The site considered here, on a pullulanase from Celerinatantimonas, poses a mixed chemical problem. Its loops and strands present aromatic and aliphatic side chains among acidic groups, an arginine and open backbone edges. A binder has to cover the greasy parts without stranding the polar ones.

Target sequence: MKNVHFGLFLVGALLLAGCSSHPSMYATGSRVQIDRPIYLRGVFTWWDADEQYQLHPVSGQQGLWMTEVDLIADGRPYEWKIGDKDWHCGTDFGYKTDSSILKVGQKRVVDACAEFNSIKFIPKTDGTYQFFLDLREQEPVVYIRKKD

The starting design is a helical minibinder of 76 residues that meets the site mainly through its first helix, with support from its second.

Starting binder sequence: MDKTHFIAHLSRAYKKNAGNPDAQELLFEIYIILKKGGFEGARDFLAEFSDEELASYSEELIEIKRLAEKYAALER

Co-folded model of the target and the binder:
């Protein structure tokens, strides 16, 4: 019948005994449902949840989310994460354990309860960069494209 | 605008100055002034400080002042 998988919430429950219940229907694996606004947050936003950088579904591609940001390439990394205003486990996306630098065109699995593990990006050229959160796979994935 | 670049410099300096609340307060004030008055506001505020005074808080504030001047001129 219904197989309720506590994907990200279950991960939160494994880390924090007695976590509050968030009833949602997840497929086995990392199919995270977005039940609150999520934002691209980083050094370029003072880490604020700015409405300008809220992620929105890509039209015609259910489970793919995107927002854009104008960045200047000065050789310094931009640290960032995707998350809601309060960084709730389930909508707190970042790396699990590893590499801080994500390059244009690279796809990386992220944790939906990442806490403080931010991602680094060093743009090669000035311009508008599209930040994608892809929830169509078993695990959440992020990648960056430069908008031409 | 160039706000994402400027704000990133503020955020990096803020983190670097953990344990220096006076520098962190100044950096936050620049952020708030930028949000309210744009680069002209930030430039005018930072112009009230000498480079030596800014450096006494954090050396990164010298570059931040230059960026505010640059980006204010580009807004014209």

All structures and changes in binding described here are computed, not measured. Each trial mutates the reference, meaning the best binder up to that point, and is compared with it.

## Trial 1: I7Q+L10N

Binder Ile7 rests against target Phe44, Thr45 and Trp46, and binder Leu10 against the same tryptophan. For the I7Q+L10N variant, the predicted strength of binding shrinks sharply. Gln7 reaches only the phenylalanine, while Asn10 still meets the tryptophan. Polar amides probably make a poor cover for this aromatic patch, though the two mutations cannot be separated.

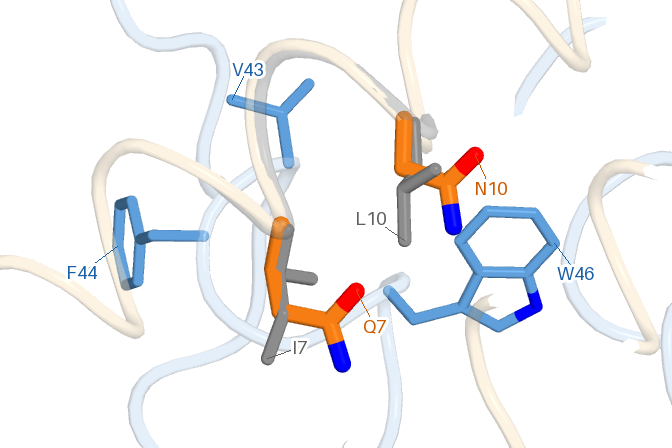
I7Q+L10N near target Val43, Phe44 and Trp46, with the old binder laid onto the new pose, old side chains gray, new ones orange and target residues blue. Here and below, any dashes link polar atoms that lie close in one sampled model; the text counts only contacts that most of the models share.

## Trial 2: A8W+H9Q

Binder Ala8 touches target Val43 and Tyr78 and shares a backbone-to-backbone hydrogen bond with the valine; binder His9 hydrogen-bonds to target Arg76. A8W+H9Q is predicted to give a far poorer binder than the reference. Trp8 touches more of the target, but both hydrogen bonds disappear, as do the salt bridges from binder Lys15 to target Glu79 and binder Glu63 to target Arg76. The bulky ring may prevent the helix from seating closely.

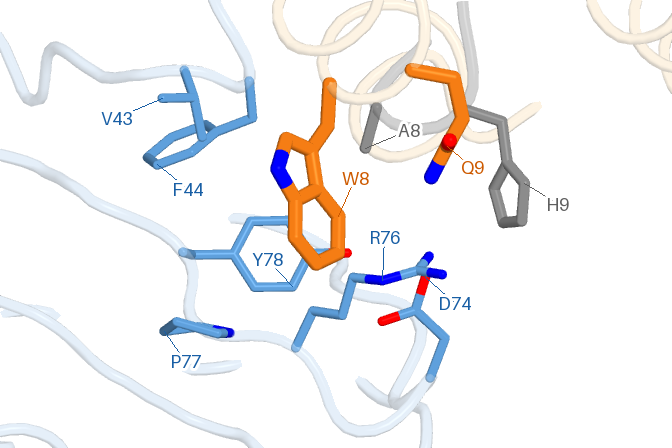
A8W+H9Q beside target Val43, Asp74, Arg76, Pro77 and Tyr78.

## Trial 3: L10E+S11P+K35R

Binder Leu10 lies against target Trp46, binder Ser11 touches target Val43 and hydrogen-bonds to its backbone, and binder Lys35 grazes target Asp48. With L10E+S11P+K35R, modelled binding deteriorates greatly. No reliable bound arrangement emerges, so the new contacts are unknown. A proline within the helix and a charge beside the tryptophan are both plausible causes.

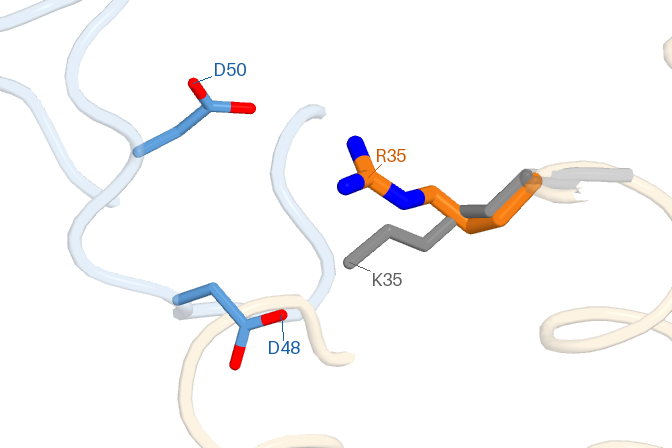
K35R near target Asp48 and Asp50, with the variant laid onto the earlier design's pose.

## Trial 4: F28M+Y31F+K35L

Binder Phe28 and Tyr31 both contact target Trp46. The tyrosine also hydrogen-bonds to target Asp48, which binder Lys35 brushes. For F28M+Y31F+K35L, the computed strength of binding falls steeply. Again the model cannot place the binder with confidence. Removing both the hydroxyl and the amine may leave the aspartate facing only hydrocarbon, but that is conjecture.

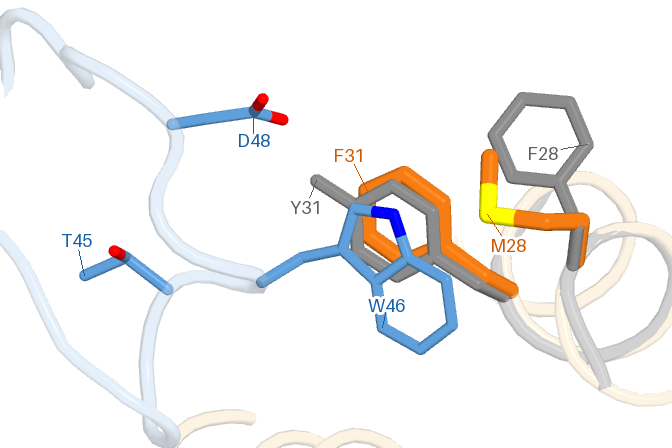
Y31F and F28M near target Thr45, Trp46 and Asp48, with the variant laid onto the earlier design's pose.

## Trial 5: D2Y+S11T+R12W

Binder Asp2 skims target Ile72, and binder Ser11 bonds to the backbone of target Val43. Binder Arg12 leans on target Arg76 and hydrogen-bonds to the backbone of target Pro77. D2Y+S11T+R12W likely makes a better binder, by prediction, and becomes the reference.

Tyr2 settles against target Ile72. Thr11 keeps the hydrogen bond and adds contact with target Trp46, while Trp12 spreads over target Val43, Arg76 and Tyr78. Added nonpolar coverage seems to outweigh the loss of polar links, including those from binder His9 and Glu63 to target Arg76. No single mutation can take the credit.

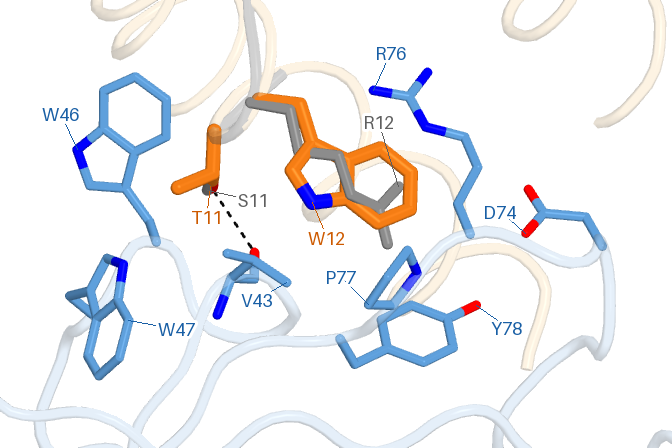
R12W and S11T among target Val43, Trp46, Arg76, Pro77 and Tyr78.

## Trial 6: T4A+W12R+R76Q

Binder Thr4 touches target Phe44 and hydrogen-bonds to the backbone of target Asp70. Binder Trp12 covers target Val43, Arg76 and Tyr78, while the binder's own Arg76 has no lasting contact. With T4A+W12R+R76Q, predicted binding holds about steady, and the reference stays.

Ala4 makes only faint contacts, and binder Met1 loses target Asp126. Arg12 sits near a like charge but regains its backbone hydrogen bond, and binder His9 and Glu63 reconnect with target Arg76. The polar network and the tryptophan may be comparable alternatives.

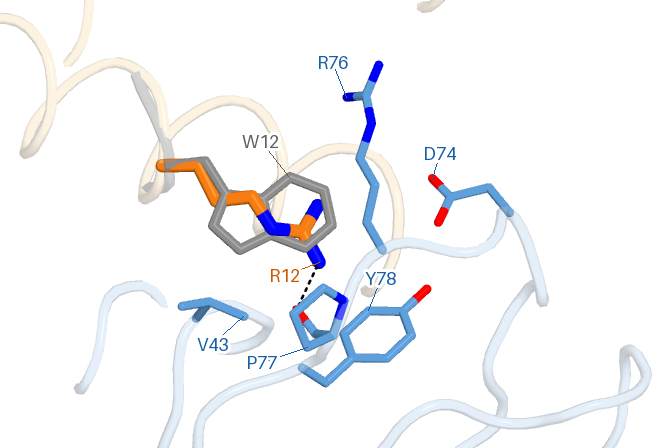
W12R beside target Val43, Arg76, Pro77 and Tyr78.

## Trial 7: K15E+F28A

Binder Lys15 forms a salt bridge with target Glu79, and binder Phe28 rests on target Trp46. For K15E+F28A, the predicted strength of binding grows, and both mutations enter the reference.

Glu15 accepts a hydrogen bond from target Trp47, despite lying near the like-charged target Glu79. Ala28 hardly reaches target Trp46. The new bond may be worth more than the salt bridge, or the smaller side chain may let the helices settle; this pair cannot tell us which.

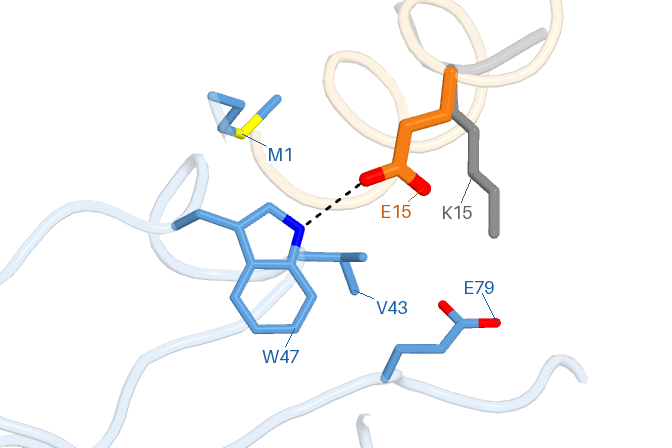
K15E with target Val43, Trp47 and Glu79.

## Trial 8: M1N+A8V+Y71D

Binder Met1 lies across target Asp70, Leu71, Ile72 and Asp126, and binder Tyr71 grazes that isoleucine. Binder Ala8 holds its backbone bond to target Val43. M1N+A8V+Y71D is expected to bind far more weakly than the reference.

Asn1 retains only the isoleucine, and Asp71 has no stable contact. Val8 adds target Phe44 but loses the backbone bond, again suggesting crowding. A new salt bridge between binder Lys35 and target Asp48 does not compensate.

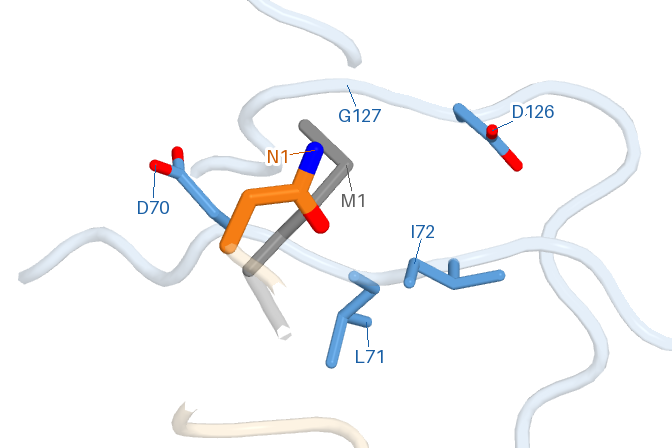
M1N near target Asp70, Leu71, Ile72 and Asp126.

## Trial 9: M1I+Y71F

Binder Met1 stretches from target Asp70 through Ile72 to Asp126, with binder Tyr71 just touching the isoleucine. With M1I+Y71F, computed binding worsens substantially. Ile1 misses target Asp126, Phe71 has no consistent contact, and binder His5 loses its hydrogen bond to target Asp74. Since the Asp126 contact vanishes without evident cost in trial 6, the lost histidine bond is the more plausible clue.

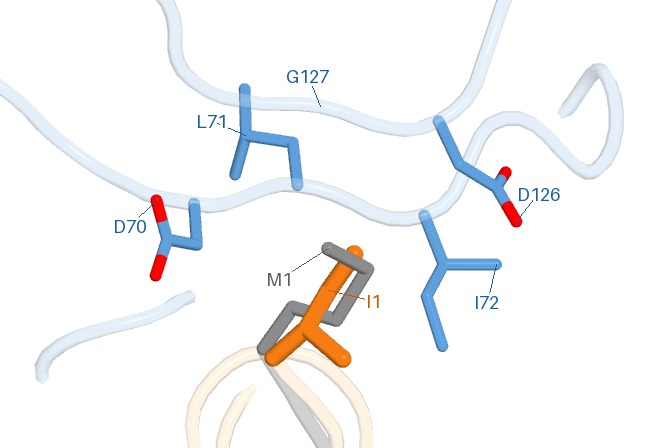
M1I beside target Asp70, Leu71, Ile72 and Asp126.

## Trial 10: L34F+A47G+E75M

Binder Leu34, Ala47 and Glu75 have no persistent contact with the target. For L34F+A47G+E75M, the predicted strength of binding persists, and the reference is kept. The replacements also stay clear of the interface, which probably explains the indifference.

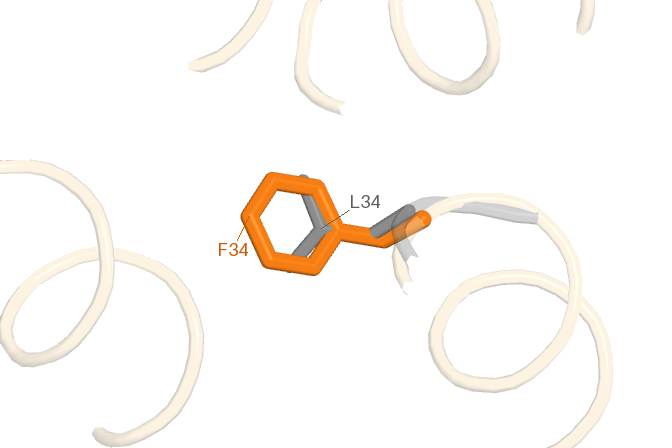
L34F, with no target residue near enough to be drawn.

## Trial 11: T4A+I32E

Binder Thr4 contacts target Phe44 and the backbone of target Asp70, whereas binder Ile32 is off the interface. T4A+I32E is modelled as roughly on par with the reference, which stands. Ala4 gives up the hydrogen bond and only brushes its neighbours, and Glu32 finds no partner. Binder Ala8 picks up target Phe44, perhaps offsetting the loss.

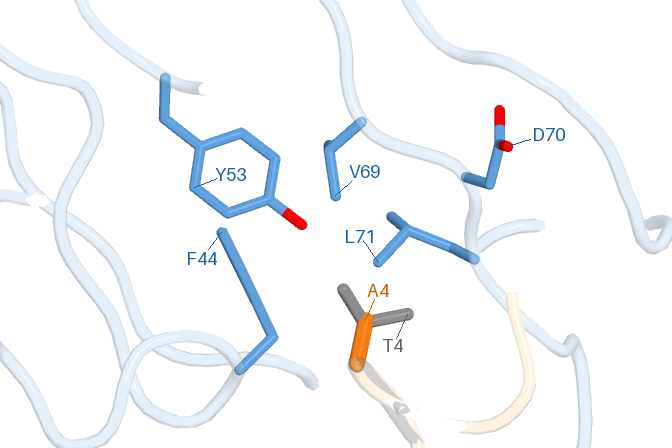
T4A near target Phe44, Tyr53, Val69 and Asp70.

## Trial 12: Y14P+L27M

Binder Tyr14 lies against target Trp46, which binder Leu27 only skims. With Y14P+L27M, predicted binding deteriorates markedly. Met27 gains a firmer contact with the tryptophan, but Pro14 leaves it, and binder Glu15 loses its bond to target Trp47. Proline removes an aromatic ring and a backbone hydrogen-bond donor, so it may both uncover the target and distort this end of the helix.

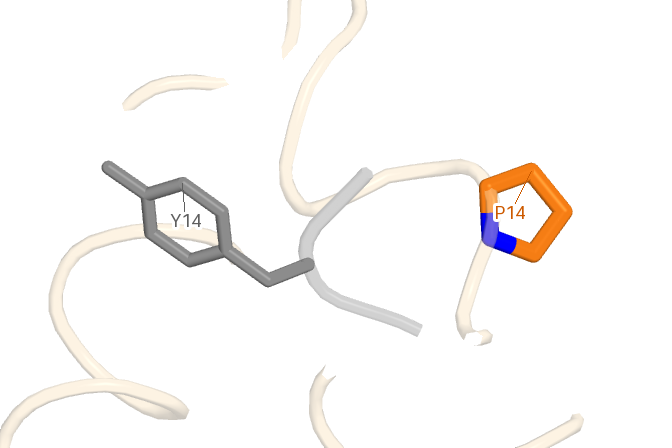
Y14P with the old binder laid onto the new pose and no target residue close enough to draw.

## Trial 13: T4A+I32E+A72H

Binder Thr4 again starts against target Phe44 and bonded to target Asp70; binder Ile32 and Ala72 make no regular contact. For T4A+I32E+A72H, the computed strength of binding is essentially unchanged, so nothing is carried forward. The contacts resemble trial 11, with His72 unengaged, except that binder Met1 lets go of target Asp126. That peripheral contact again looks dispensable.

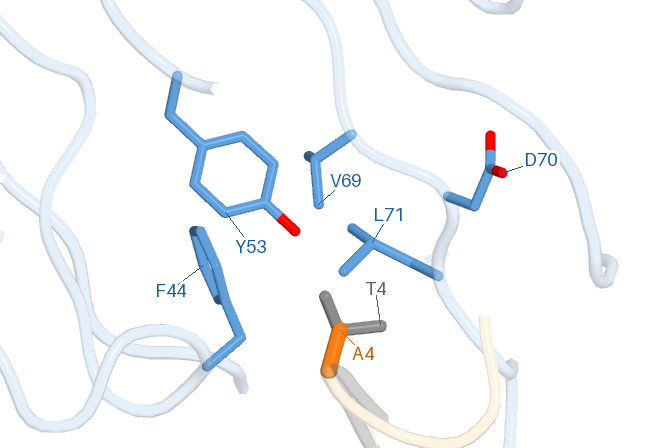
T4A among target Phe44, Tyr53, Val69, Asp70 and Leu71.

## Trial 14: A8L+A28I

Binder Ala8 sits against target Val43 and Tyr78, and binder Ala28 at the fringe of target Trp46. A8L+A28I likely yields a much poorer binder, according to the prediction. Ile28 remains marginal. Leu8 reaches target Arg76 but forfeits the backbone bond to target Val43, and binder Trp12 loses target Val43 and Tyr78. Extra bulk at position 8 appears to displace better contacts than it creates.

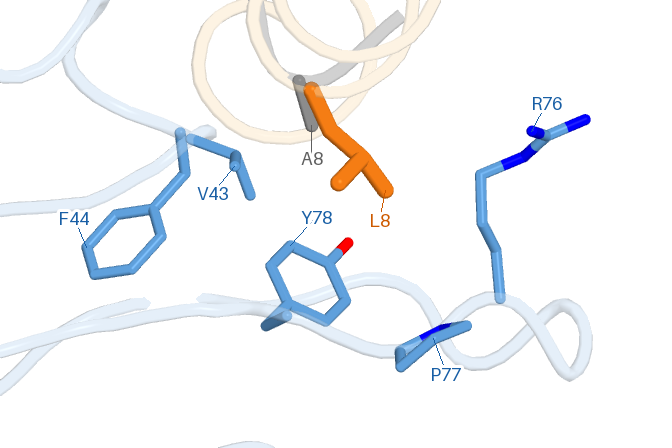
A8L beside target Val43, Arg76 and Tyr78.

## Trial 15: M1V+Y71F

Binder Met1 spans target Asp70, Leu71, Ile72 and Asp126, and binder Tyr71 lightly meets the isoleucine. With M1V+Y71F, modelled binding declines heavily. Val1 misses target Asp126 and Phe71 is disengaged. Binder Tyr2 loses target Ile72, and binder His5 loses its bond to target Asp74. As in trial 9, either the branched first residue or the missing tyrosine hydroxyl may unsettle this corner.

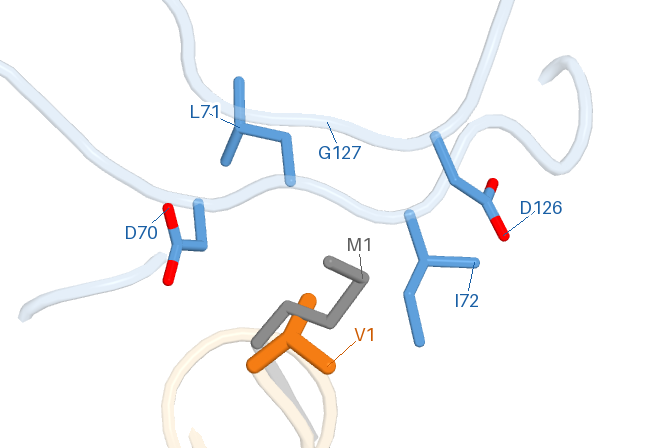
M1V near target Asp70, Leu71, Ile72 and Asp126.

## Trial 16: T4A+I32E+I33T

Binder Thr4 meets target Phe44 and Asp70, while binder Ile32 and Ile33 do not engage the target. For T4A+I32E+I33T, the predicted strength of binding stays about level, leaving the reference in place. Ala4 touches only lightly, binder Ala8 again gains target Phe44, and Glu32 and Thr33 remain uninvolved. The threonine's hydrogen bond seems optional.

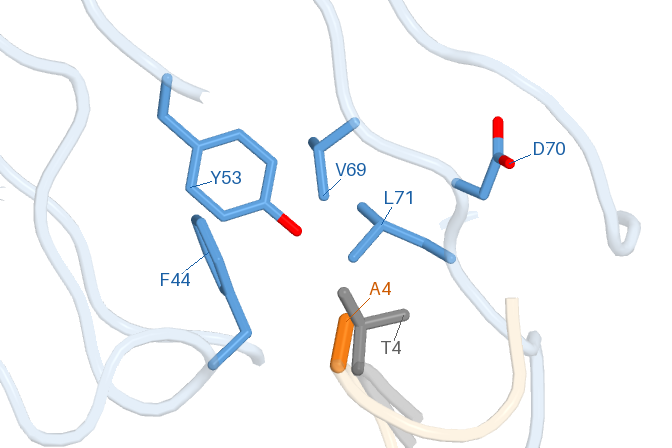
T4A with target Phe44, Tyr53, Val69 and Asp70.

## Trial 17: A8V+L10D+T11H

Binder Ala8 and Thr11 each hydrogen-bond to the backbone of target Val43, and binder Leu10 and Thr11 contact target Trp46. A8V+L10D+T11H is computed to be a far weaker binder than the reference. His11 extends to target Trp47, but both bonds to the valine are lost, and Asp10 puts a charge against target Trp46. Binder Trp12 also slips off target Val43 and Tyr78. Crowding and burial of charge could both contribute.

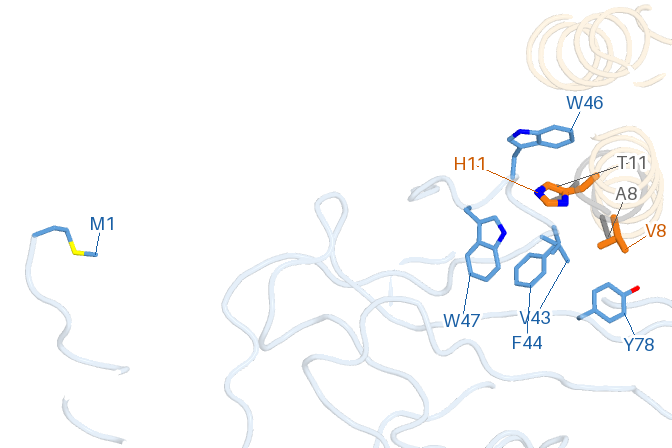
T11H and A8V near target Val43, Phe44, Trp46, Trp47 and Tyr78.

## Trial 18: H5Y+T11N+Y31K

Binder His5 touches target Ile72 and hydrogen-bonds to target Asp74. Binder Thr11 bonds to target Val43, and binder Tyr31 covers target Trp46 while bonding to target Asp48. With H5Y+T11N+Y31K, predicted binding drops far below the reference.

Tyr5 and Asn11 preserve their predecessors' hydrogen bonds, and Lys31 keeps the tryptophan contact while forming a salt bridge with the aspartate. Elsewhere, however, binder Ala8 loses its backbone bond to target Val43 and binder Tyr2 leaves target Ile72. The helix may have shifted, although the contacts do not reveal which mutation is responsible.

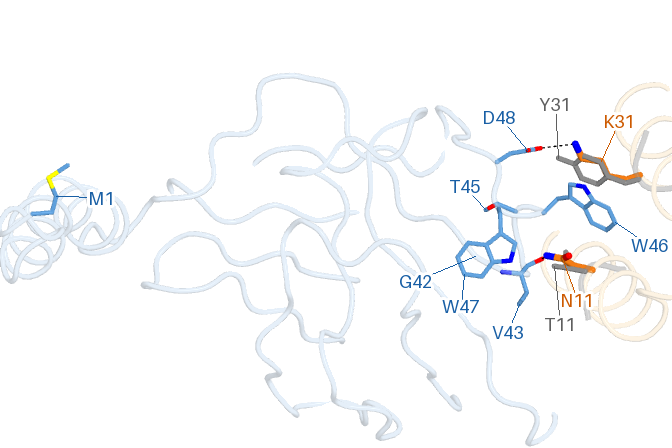
T11N and Y31K near target Val43, Trp46 and Asp48.

## The resulting design

The best design is the trial 7 variant, carrying D2Y+S11T+R12W+K15E+F28A. It is predicted to bind far better than the start, with a confidently modelled interface in which binder Trp12 also hydrogen-bonds to target Glu79.

Final binder sequence: MYKTHFIAHLTWAYEKNAGNPDAQELLAEIYIILKKGGFEGARDFLAEFSDEELASYSEELIEIKRLAEKYAALER

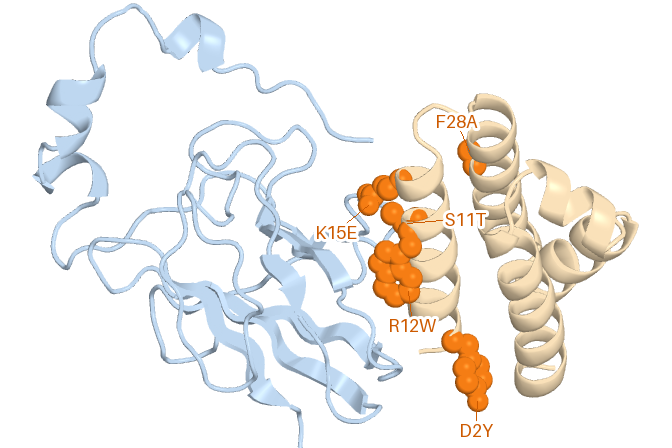
The whole final complex, with the target pale blue, the binder pale orange and side chains that differ from the start as orange spheres.

## What the target wants

Every trial combines mutations, so these preferences are inferences. The predictions favor a first helix seated closely against target Val43, with alanine at binder position 8 and a small hydroxyl side chain, threonine in the best design, at 11. Every larger residue tried at position 8 loses the backbone hydrogen bond and accompanies a large predicted decline.

Around target Phe44 and Trp46, they favor nonpolar cover from binder Ile7, Leu10, Tyr14 and Tyr31, the last also bonding to target Asp48. Around target Ile72 and Asp74, they favor keeping binder Met1, Tyr2, His5 and Tyr71. Glutamate at binder position 15, bonded to target Trp47, is favored together with alanine at 28. Binder position 12 appears to accept tryptophan or arginine, and position 4 threonine or alanine.

The predictions disfavor proline in the first helix, amides or acids at binder positions 7 and 10, and extra bulk that gains contacts at the expense of the hydrogen bonds to the backbone of target Val43.